Sequence variants of a nanobody against a DUF4258 protein

The target is a DUF4258 domain-containing protein from Clostridiaceae: MIEQLAEKMIRKKINEGDFDVTEHAMARMTERKIDFNKVLDCIIKGKTVEFQTDRRINDIKVLFQEATDKKPEIYTVVAALDTPLIITVCRTKEEVWECIDNVLQRRERYKR

The starting nanobody, numbered sequentially along its chain: AVQLQASGGGFVQPGGSLRLSCAASGFAIRYYGMGWFRQAPGKEREFVSAINKTGRGTYYADSVKGRFTISRDNSKNTVYLQMNSLRAEDTATYYCAASPFNSAWSPSQQWYWGQGTQVTVSS

A model of the two together, with the target as the first chain:
């Protein structure tokens, strides 16, 4: 429930332009040659594949895979702050993620 | 293809006014912080003004504060710089730029650049 509220808030605020990007995320986009528009589409149109919660500070991060009819090649990590913050963008690695019906699932050996 | 097309430069006497325009294509400026930078011959490119994604935050270099006004019209995918009370030291090539950051003060924070438009202030 709290995670679903965070997801909805992130998508709404990203679509309104009410968000920010870390220097790390911008560097990863440059290094990996990932267009910022693909990152935005990932969040606005993509599927939520994971929630990451830091229980010490009640912090929620949401992982969004790109919207595609094929294997997703990128996912984006967004912190659910009052002004959502794009933390990083990653290319999918088959050793970490499996793809089932075009949805990423983290492999068991990489779960906490 | 992503492009930022800056225009509106020219020759003007001290105390005059110019309005620069920067039309974007290939992306929606709504998702970007937008800014203006300038470069005089023999000098480094310097920050002039920026406007955040929502348009509610505007920022100015001390040297132009009170004289220049940045604005954006997302429906026209365009950002503007109104330059009033122009001085000889405002002479430069003016570049518009777009950044994923809300507040982007340095050239290295910019993702996209326009080709620039020349502003010359001379009596």
């Amino acid at each position: 429930m709290i995670e679903q509220l965070a997801e909805k808030m992130i998508r709404k605020k990203i679509n309104e332009g009410d968000f920010d990007v870390t220097e790390h995320a911008m560097a990863r986009m440059t290094e990996r040659k990932i267009d910022f528009n693909k990152v935005l589409d990932c969040i606005i149109k993509g599927k939520t594949v994971e929630f990451q919660t830091d229980r010490r500070i009640n912090d929620i991060k949401v992982l969004f895979q790109e919207a595609t009819d094929k294997k997703p090649e990128i996912y984006t990590v967004v912190a659910a702050l009052d002004t959502p913050l794009i933390i990083t963008v990653c290319r999918t690695k088959e050793e970490v993620w499996e793809c089932i019906d075009n949805v990423l699932q983290r492999r068991e050996r990489y779960k906490r | 293809a992503v492009q930022l097309q800056a225009s509106g430069g020219g020759f003007v006497q001290p105390g005059g006014s110019l309005r620069l325009s920067c039309a974007a294509s290939g992306f929606a400026i709504r998702y970007y912080g937008m800014g203006w930078f300038r470069q005089a011959p023999g000098k480094e490119r310097e920050f002039v003004s920026a406007i955040n994604k929502t348009g509610r935050g505007t920022y100015y270099a001390d040297s132009v504060k009170g004289r220049f006004t940045i604005s954006r019209d997302n429906s026209k995918n365009t950002v503007y710089l109104q330059m009033n009370s122009l001085r000889a030291e405002d002479t430069a090539t003016y570049y518009c730029a777009a950044s994923p950051f809300n507040s982007a003060w340095s050239p290295s924070q910019q993702w996209y650049w326009g080709q620039g438009t020349q502003v010359t202030v001379s009596s």

Every structure and binding effect here is a computational prediction, with no experimental measurement behind it.

Problem: What happens on changing the nanobody's glutamine 110 to tyrosine, in its CDR3 loop?

Solution: The mutation is predicted to strengthen binding, and this becomes the best design so far. Neither side chain keeps a steady contact with the target, so the contacts do not explain the gain.

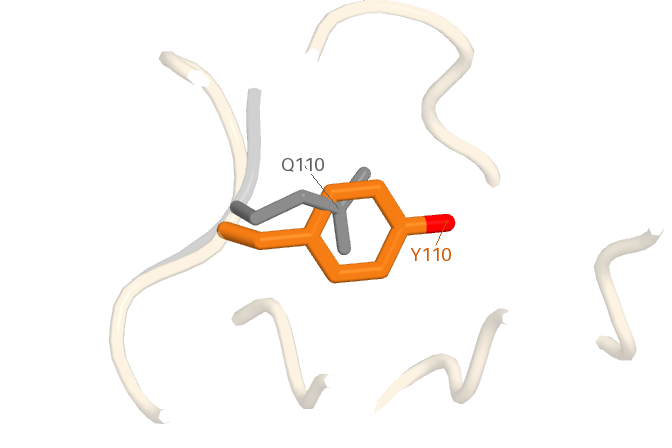
Glutamine 110 to tyrosine, with the old side chain gray and the new one orange; target residues, blue in close-ups, are too distant to appear here. These views use one predicted model apiece and draw its polar contacts as dashes; only those that persist from model to model count as bonds in the text.

Problem: With Tyr110 in place, how does the nanobody respond to glycine 26 to serine in CDR1 plus lysine 53 to serine in CDR2?

Solution: It is predicted to bind far worse, and both mutations are dropped. Gly26 only grazes the target's Asn37. Lys53, however, lies against the target's Gly17 and Phe19, hydrogen bonds to that phenylalanine's backbone and forms a salt bridge with neighboring Asp20. Serine is short and uncharged, making position 53 the likelier culprit, though the mutations come together and the new complex cannot be modelled reliably.

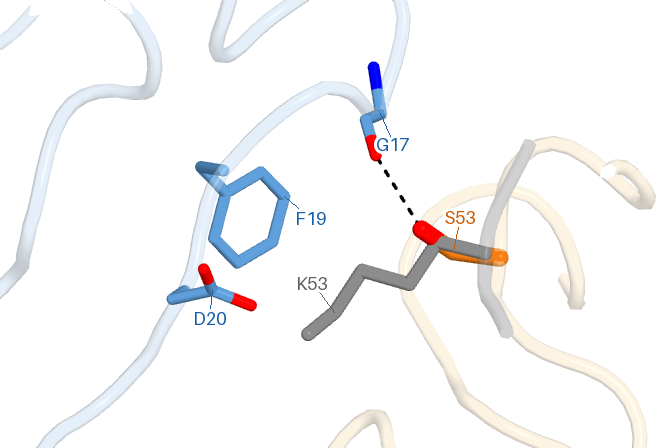
Lysine 53 to serine, beside the target's Gly17, Phe19 and Asp20.

Problem: What does asparagine 102 to valine do in CDR3?

Solution: It is predicted to be highly damaging, so Asn102 stays. The asparagine rests against the target's Asp20 and hydrogen bonds to it through its own backbone. A greasy, branched valine may fit poorly beside that charged residue, but there is no trustworthy bound structure to check.

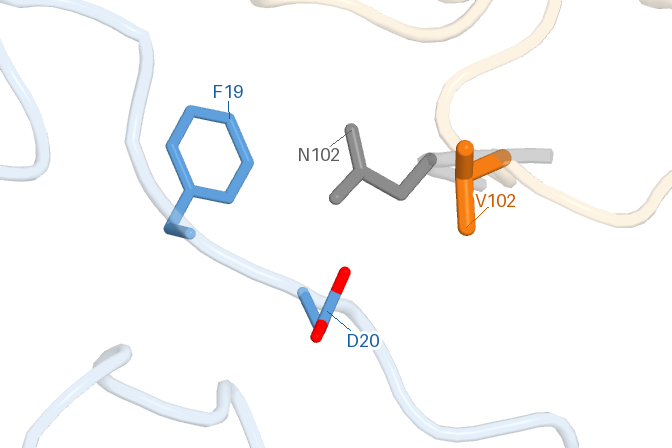
Asparagine 102 to valine, with the target's Phe19 and Asp20.

Problem: How does a design fare with tyrosine 31 to phenylalanine in CDR1 and glycine 57 to serine in CDR2?

Solution: It is predicted to bind better, and both mutations carry forward. Phe31 touches the same target residues as the tyrosine: Asn15, Phe19, Leu40 and Ile44. Position 57 has no lasting contact before or after. Shedding a hydroxyl may suit this mostly hydrophobic patch, or serine may steady its loop, but neither mutation can be credited alone.

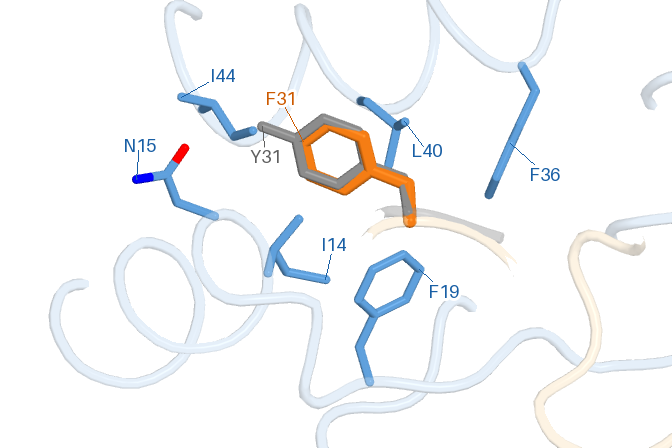
Tyrosine 31 to phenylalanine, among target residues including Asn15, Phe19, Leu40 and Ile44.

Problem: What is the effect of lysine 53 to glutamine by itself?

Solution: Predicted binding weakens sharply, and Lys53 is kept. Glutamine is fairly long and can donate hydrogen bonds, but it lacks the charge that pairs lysine with the target's Asp20. No reliable bound arrangement emerges, so the importance of that salt bridge is an inference, though one that also fits the serine design.

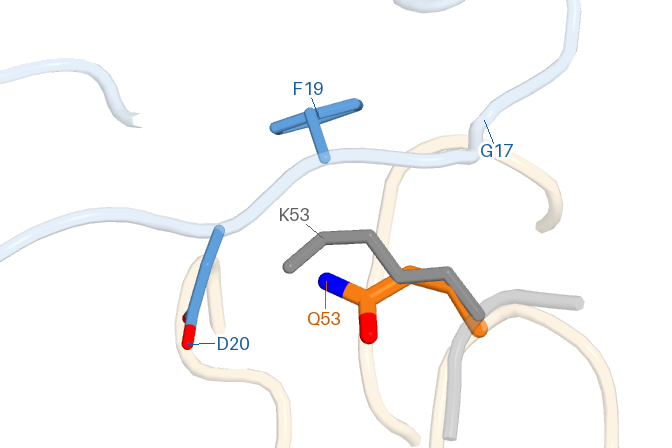
Lysine 53 to glutamine, near the target's Gly17, Phe19 and Asp20.

Problem: Back in CDR1, what comes of phenylalanine 31 to leucine?

Solution: This design is predicted to bind much worse and is set aside. Leucine still reaches the target's Leu40 but loses Asn15, Phe19 and Ile44. New hydrogen bonds, from the nanobody's Tyr32 to the target's Asn37 and from its Tyr112 to the target's Asp35, do not compensate. The patch appears to need the breadth of an aromatic ring.

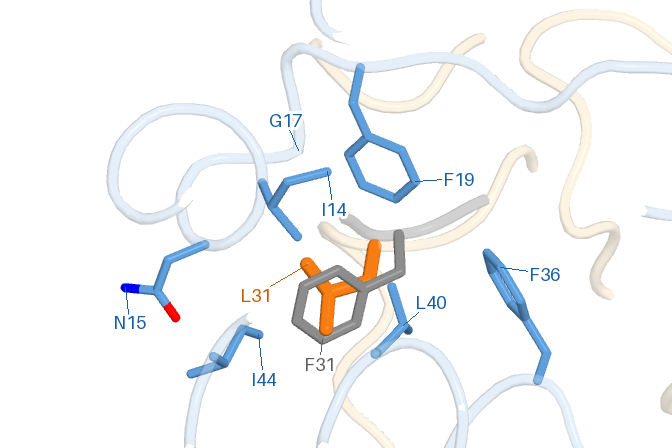
Phenylalanine 31 to leucine, with target residues including Asn15, Phe19, Leu40 and Ile44.

Problem: What if CDR3 takes both proline 100 to isoleucine and phenylalanine 101 to arginine?

Solution: The pair is predicted to be advantageous and joins the best design so far. Ile100 keeps proline's contacts with the target's Met26 and Phe36 and extends to Val21 and Met29, all hydrophobic partners. Arg101 lies along the target's Val21, Thr22, Glu23 and Met26, as phenylalanine does, and adds a hydrogen bond to the Val21 backbone. Elsewhere, the nanobody's Gln109 meets the target's Met26, while its Lys53 loses touch with the target's Gly17 and gives up the hydrogen bond to Phe19. Either mutation, or both, could supply the gain.

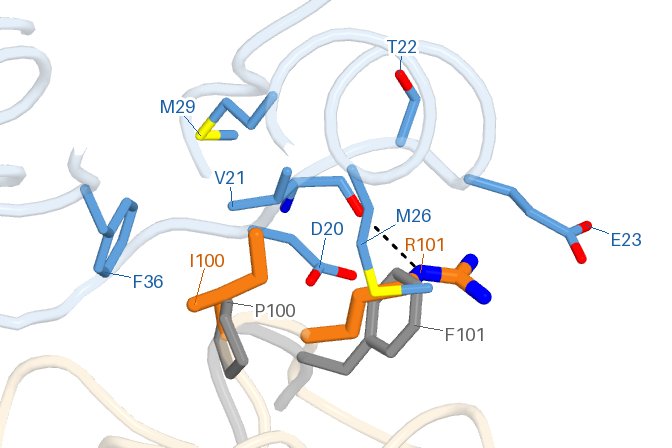
Proline 100 to isoleucine and phenylalanine 101 to arginine, with target residues including Val21, Glu23, Met26, Met29 and Phe36.

Problem: How does arginine 101 to leucine compare?

Solution: It is predicted to be tolerated, with no gain, so Arg101 remains. Leucine gives up the backbone hydrogen bond and the target's Thr22 but still covers Val21, Glu23 and Met26. This suggests that neither the hydrogen bond nor the positive charge is essential.

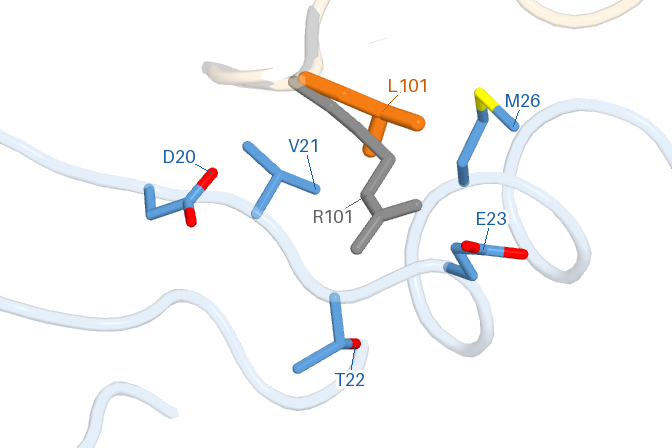
Arginine 101 to leucine, alongside target residues including Val21, Thr22, Glu23 and Met26.

Problem: What follows from lysine 53 to proline together with isoleucine 100 to proline?

Solution: The combination is predicted to weaken binding greatly and is discarded. Pro53 touches only the target's Gly17, losing Phe19 and the Asp20 salt bridge, while Pro100 no longer reaches the target's Val21 or Met29. The nanobody's Asn102 also loses its hydrogen bond to the target's Phe19 backbone, and its Gln109 leaves the target's Met26. The result fits a need for Lys53, although this design cannot divide the blame.

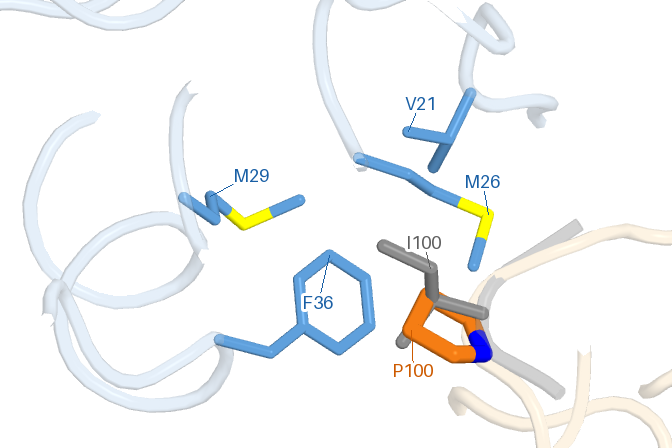
Isoleucine 100 to proline, facing the target's Val21, Met26, Met29 and Phe36.

Problem: How about phenylalanine 31 to tyrosine with isoleucine 100 to tryptophan?

Solution: The nanobody is predicted to bind far worse, so neither is adopted. Tyr31 keeps the contacts of Phe31, whereas Trp100 holds the target's Met26, Met29 and Phe36 but loses Val21. The nanobody's Trp111 shifts from the target's Met29 to Thr30. Its Arg56 loses a salt bridge to the target's Asp18, and its Arg101 gains one to the target's Glu23. The bulky new tryptophan may be displacing its neighbors, though it is not tested alone.

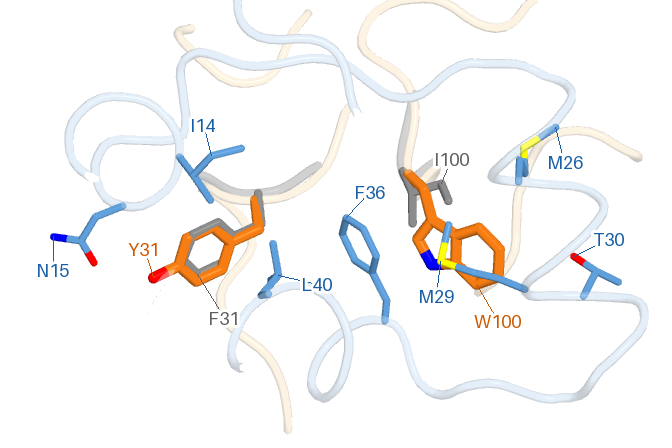
Phenylalanine 31 to tyrosine and isoleucine 100 to tryptophan, with target residues including Asn15, Met26, Met29, Phe36 and Leu40.

Problem: What do arginine 56 to tyrosine in CDR2 and tryptophan 111 to tyrosine in CDR3 do together?

Solution: They are predicted to weaken binding and are left behind. Tyr56 loses arginine's salt bridge to the target's Asp18 and finds no stable partner. Tyr111, smaller than tryptophan, reaches the target's Met26 but no longer Met29. The cost could come from either position.

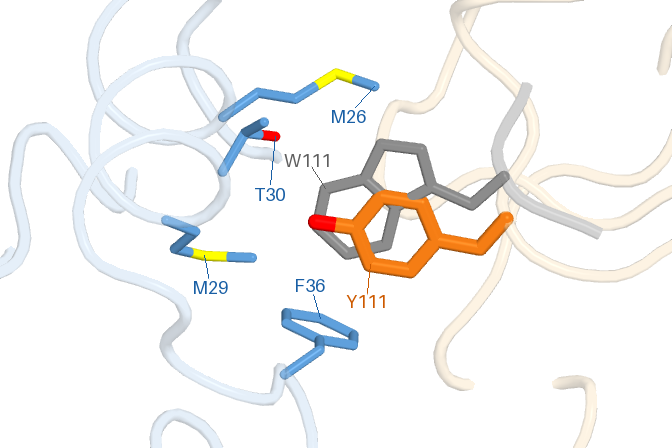
Tryptophan 111 to tyrosine, near the target's Met26, Met29, Thr30 and Phe36.

Problem: What about arginine 56 to lysine alone?

Solution: Predicted binding is about the same, and Arg56 stays. Lysine keeps the positive charge but has no persistent contact with the target's Asp18. That salt bridge therefore looks dispensable, and its loss alone probably does not explain the previous design.

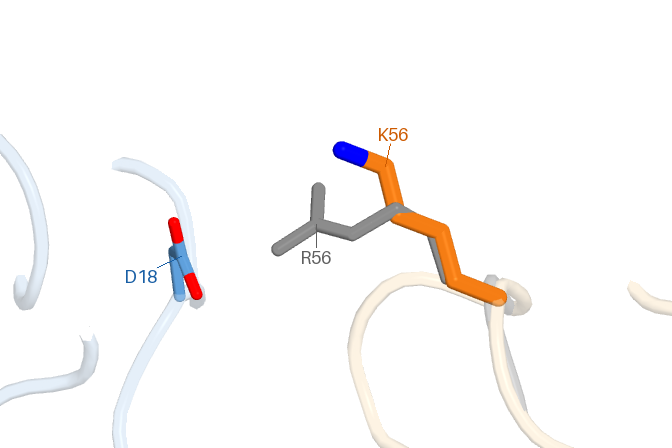
Arginine 56 to lysine, with the target's Asp18.

Problem: In CDR3, how does glutamine 109 to tyrosine turn out?

Solution: It is predicted to be damaging, and Gln109 is retained. Tyrosine preserves the contact with the target's Met26, and it also leans on and hydrogen bonds to Glu23. These added contacts do not explain the decline, a reminder that a busier interface need not be a better one.

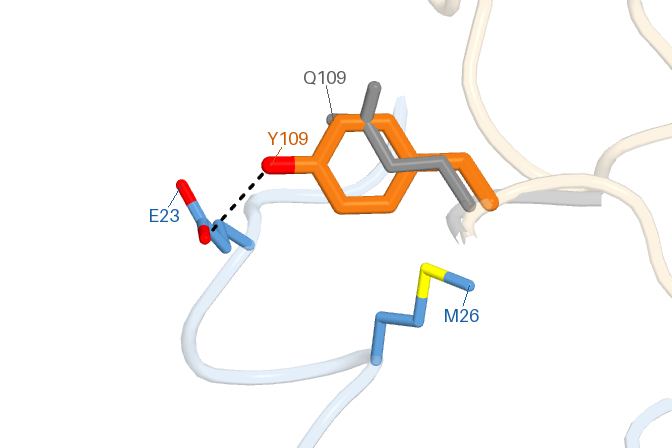
Glutamine 109 to tyrosine, beside the target's Glu23 and Met26.

Problem: What results from isoleucine 100 to proline plus tryptophan 111 to valine?

Solution: The pair is predicted to be tolerated, leaving the best design so far unchanged. Pro100 covers only the target's Met26 and Phe36, Val111 makes no steady contact, and the nanobody's Gln109 parts from the target's Met26. Meanwhile its Lys53 regains the target's Gly17 and the Phe19 backbone hydrogen bond, which may offset those losses. Since Pro100 is acceptable here, Pro53 looks like the main trouble in the earlier double-proline design.

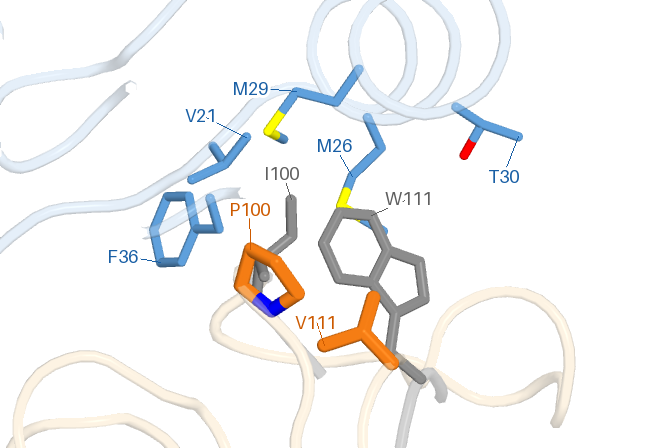
Isoleucine 100 to proline and tryptophan 111 to valine, with the target's Val21, Met26, Met29, Thr30 and Phe36.

Problem: Where does phenylalanine 31 to tyrosine with isoleucine 100 to proline leave the design?

Solution: It is predicted to bind about as well, and neither mutation is taken up. Tyr31 matches phenylalanine against the target's Asn15, Phe19 and Leu40. Pro100 again covers less surface, with the same shifts at the nanobody's Lys53 and Gln109. This design differs from the one carrying Tyr31 and Trp100 only at position 100, which points to tryptophan as the source of that large loss.

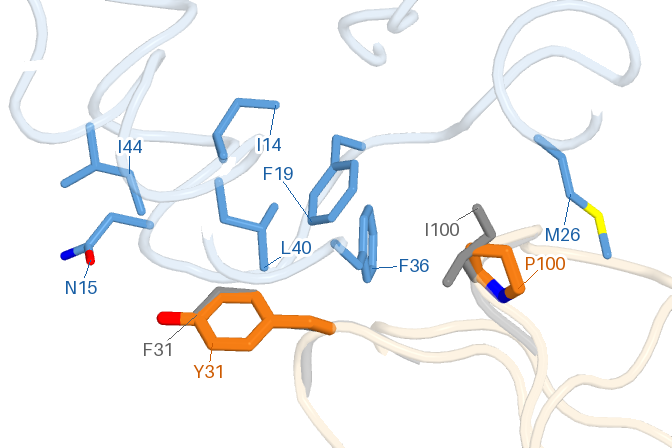
Phenylalanine 31 to tyrosine and isoleucine 100 to proline, among target residues including Asn15, Phe19, Met26, Phe36 and Leu40.

Problem: What happens when arginine 56 to lysine and arginine 101 to leucine are combined?

Solution: Together they are predicted to be neutral, so both arginines remain. The salt bridge to the target's Asp18 disappears, as do the hydrogen bond to its Val21 backbone and the contact with its Thr22. Leu101 still lies against the target's Val21, Glu23 and Met26, and the nanobody's Gln109 gains a hydrogen bond to that glutamate. Both arginines seem replaceable, even at once.

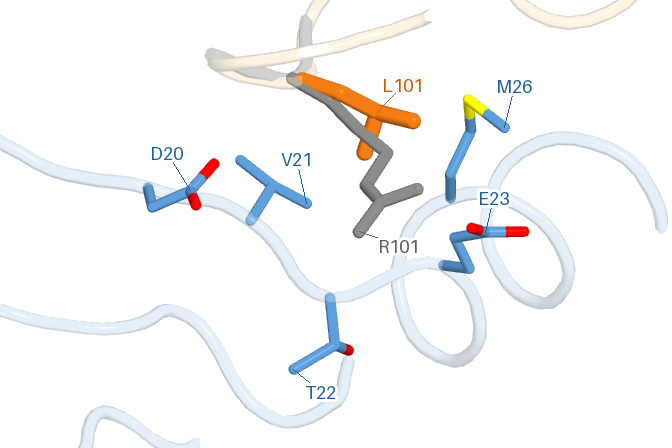
Arginine 101 to leucine, with the target's Asp20, Val21, Thr22, Glu23 and Met26.

The best design overall carries tyrosine 31 to phenylalanine, glycine 57 to serine, proline 100 to isoleucine, phenylalanine 101 to arginine and glutamine 110 to tyrosine. It is predicted to bind far better than the starting nanobody, and its interface is modelled with confidence.

Its sequence is: AVQLQASGGGFVQPGGSLRLSCAASGFAIRFYGMGWFRQAPGKEREFVSAINKTGRSTYYADSVKGRFTISRDNSKNTVYLQMNSLRAEDTATYYCAASIRNSAWSPSQYWYWGQGTQVTVSS

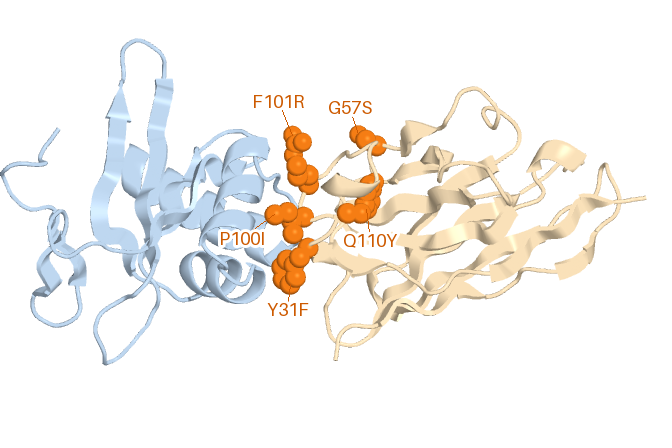
The whole final complex, with the target pale blue, the nanobody pale orange and the side chains that differ from the start as orange spheres.

So what does this target want from a binder? The predictions favor an aromatic ring at nanobody position 31, either phenylalanine or tyrosine, spread over the target's Asn15, Phe19 and Leu40. They also favor a positively charged Lys53 and a small, polar Asn102 against the target loop that holds Phe19 and Asp20.

Against the target's helical surface around Met26 and Phe36, the predictions favor a modestly sized nonpolar residue at nanobody position 100, such as isoleucine or proline, with arginine or leucine beside it at 101. Tyr110 is favored for reasons the contacts do not reveal, while the contribution of Ser57 is unresolved.

They argue against leucine at 31, replacing Lys53 with an uncharged residue, tryptophan at 100, valine at 102, tyrosine at 109, and tyrosines at 56 and 111 together.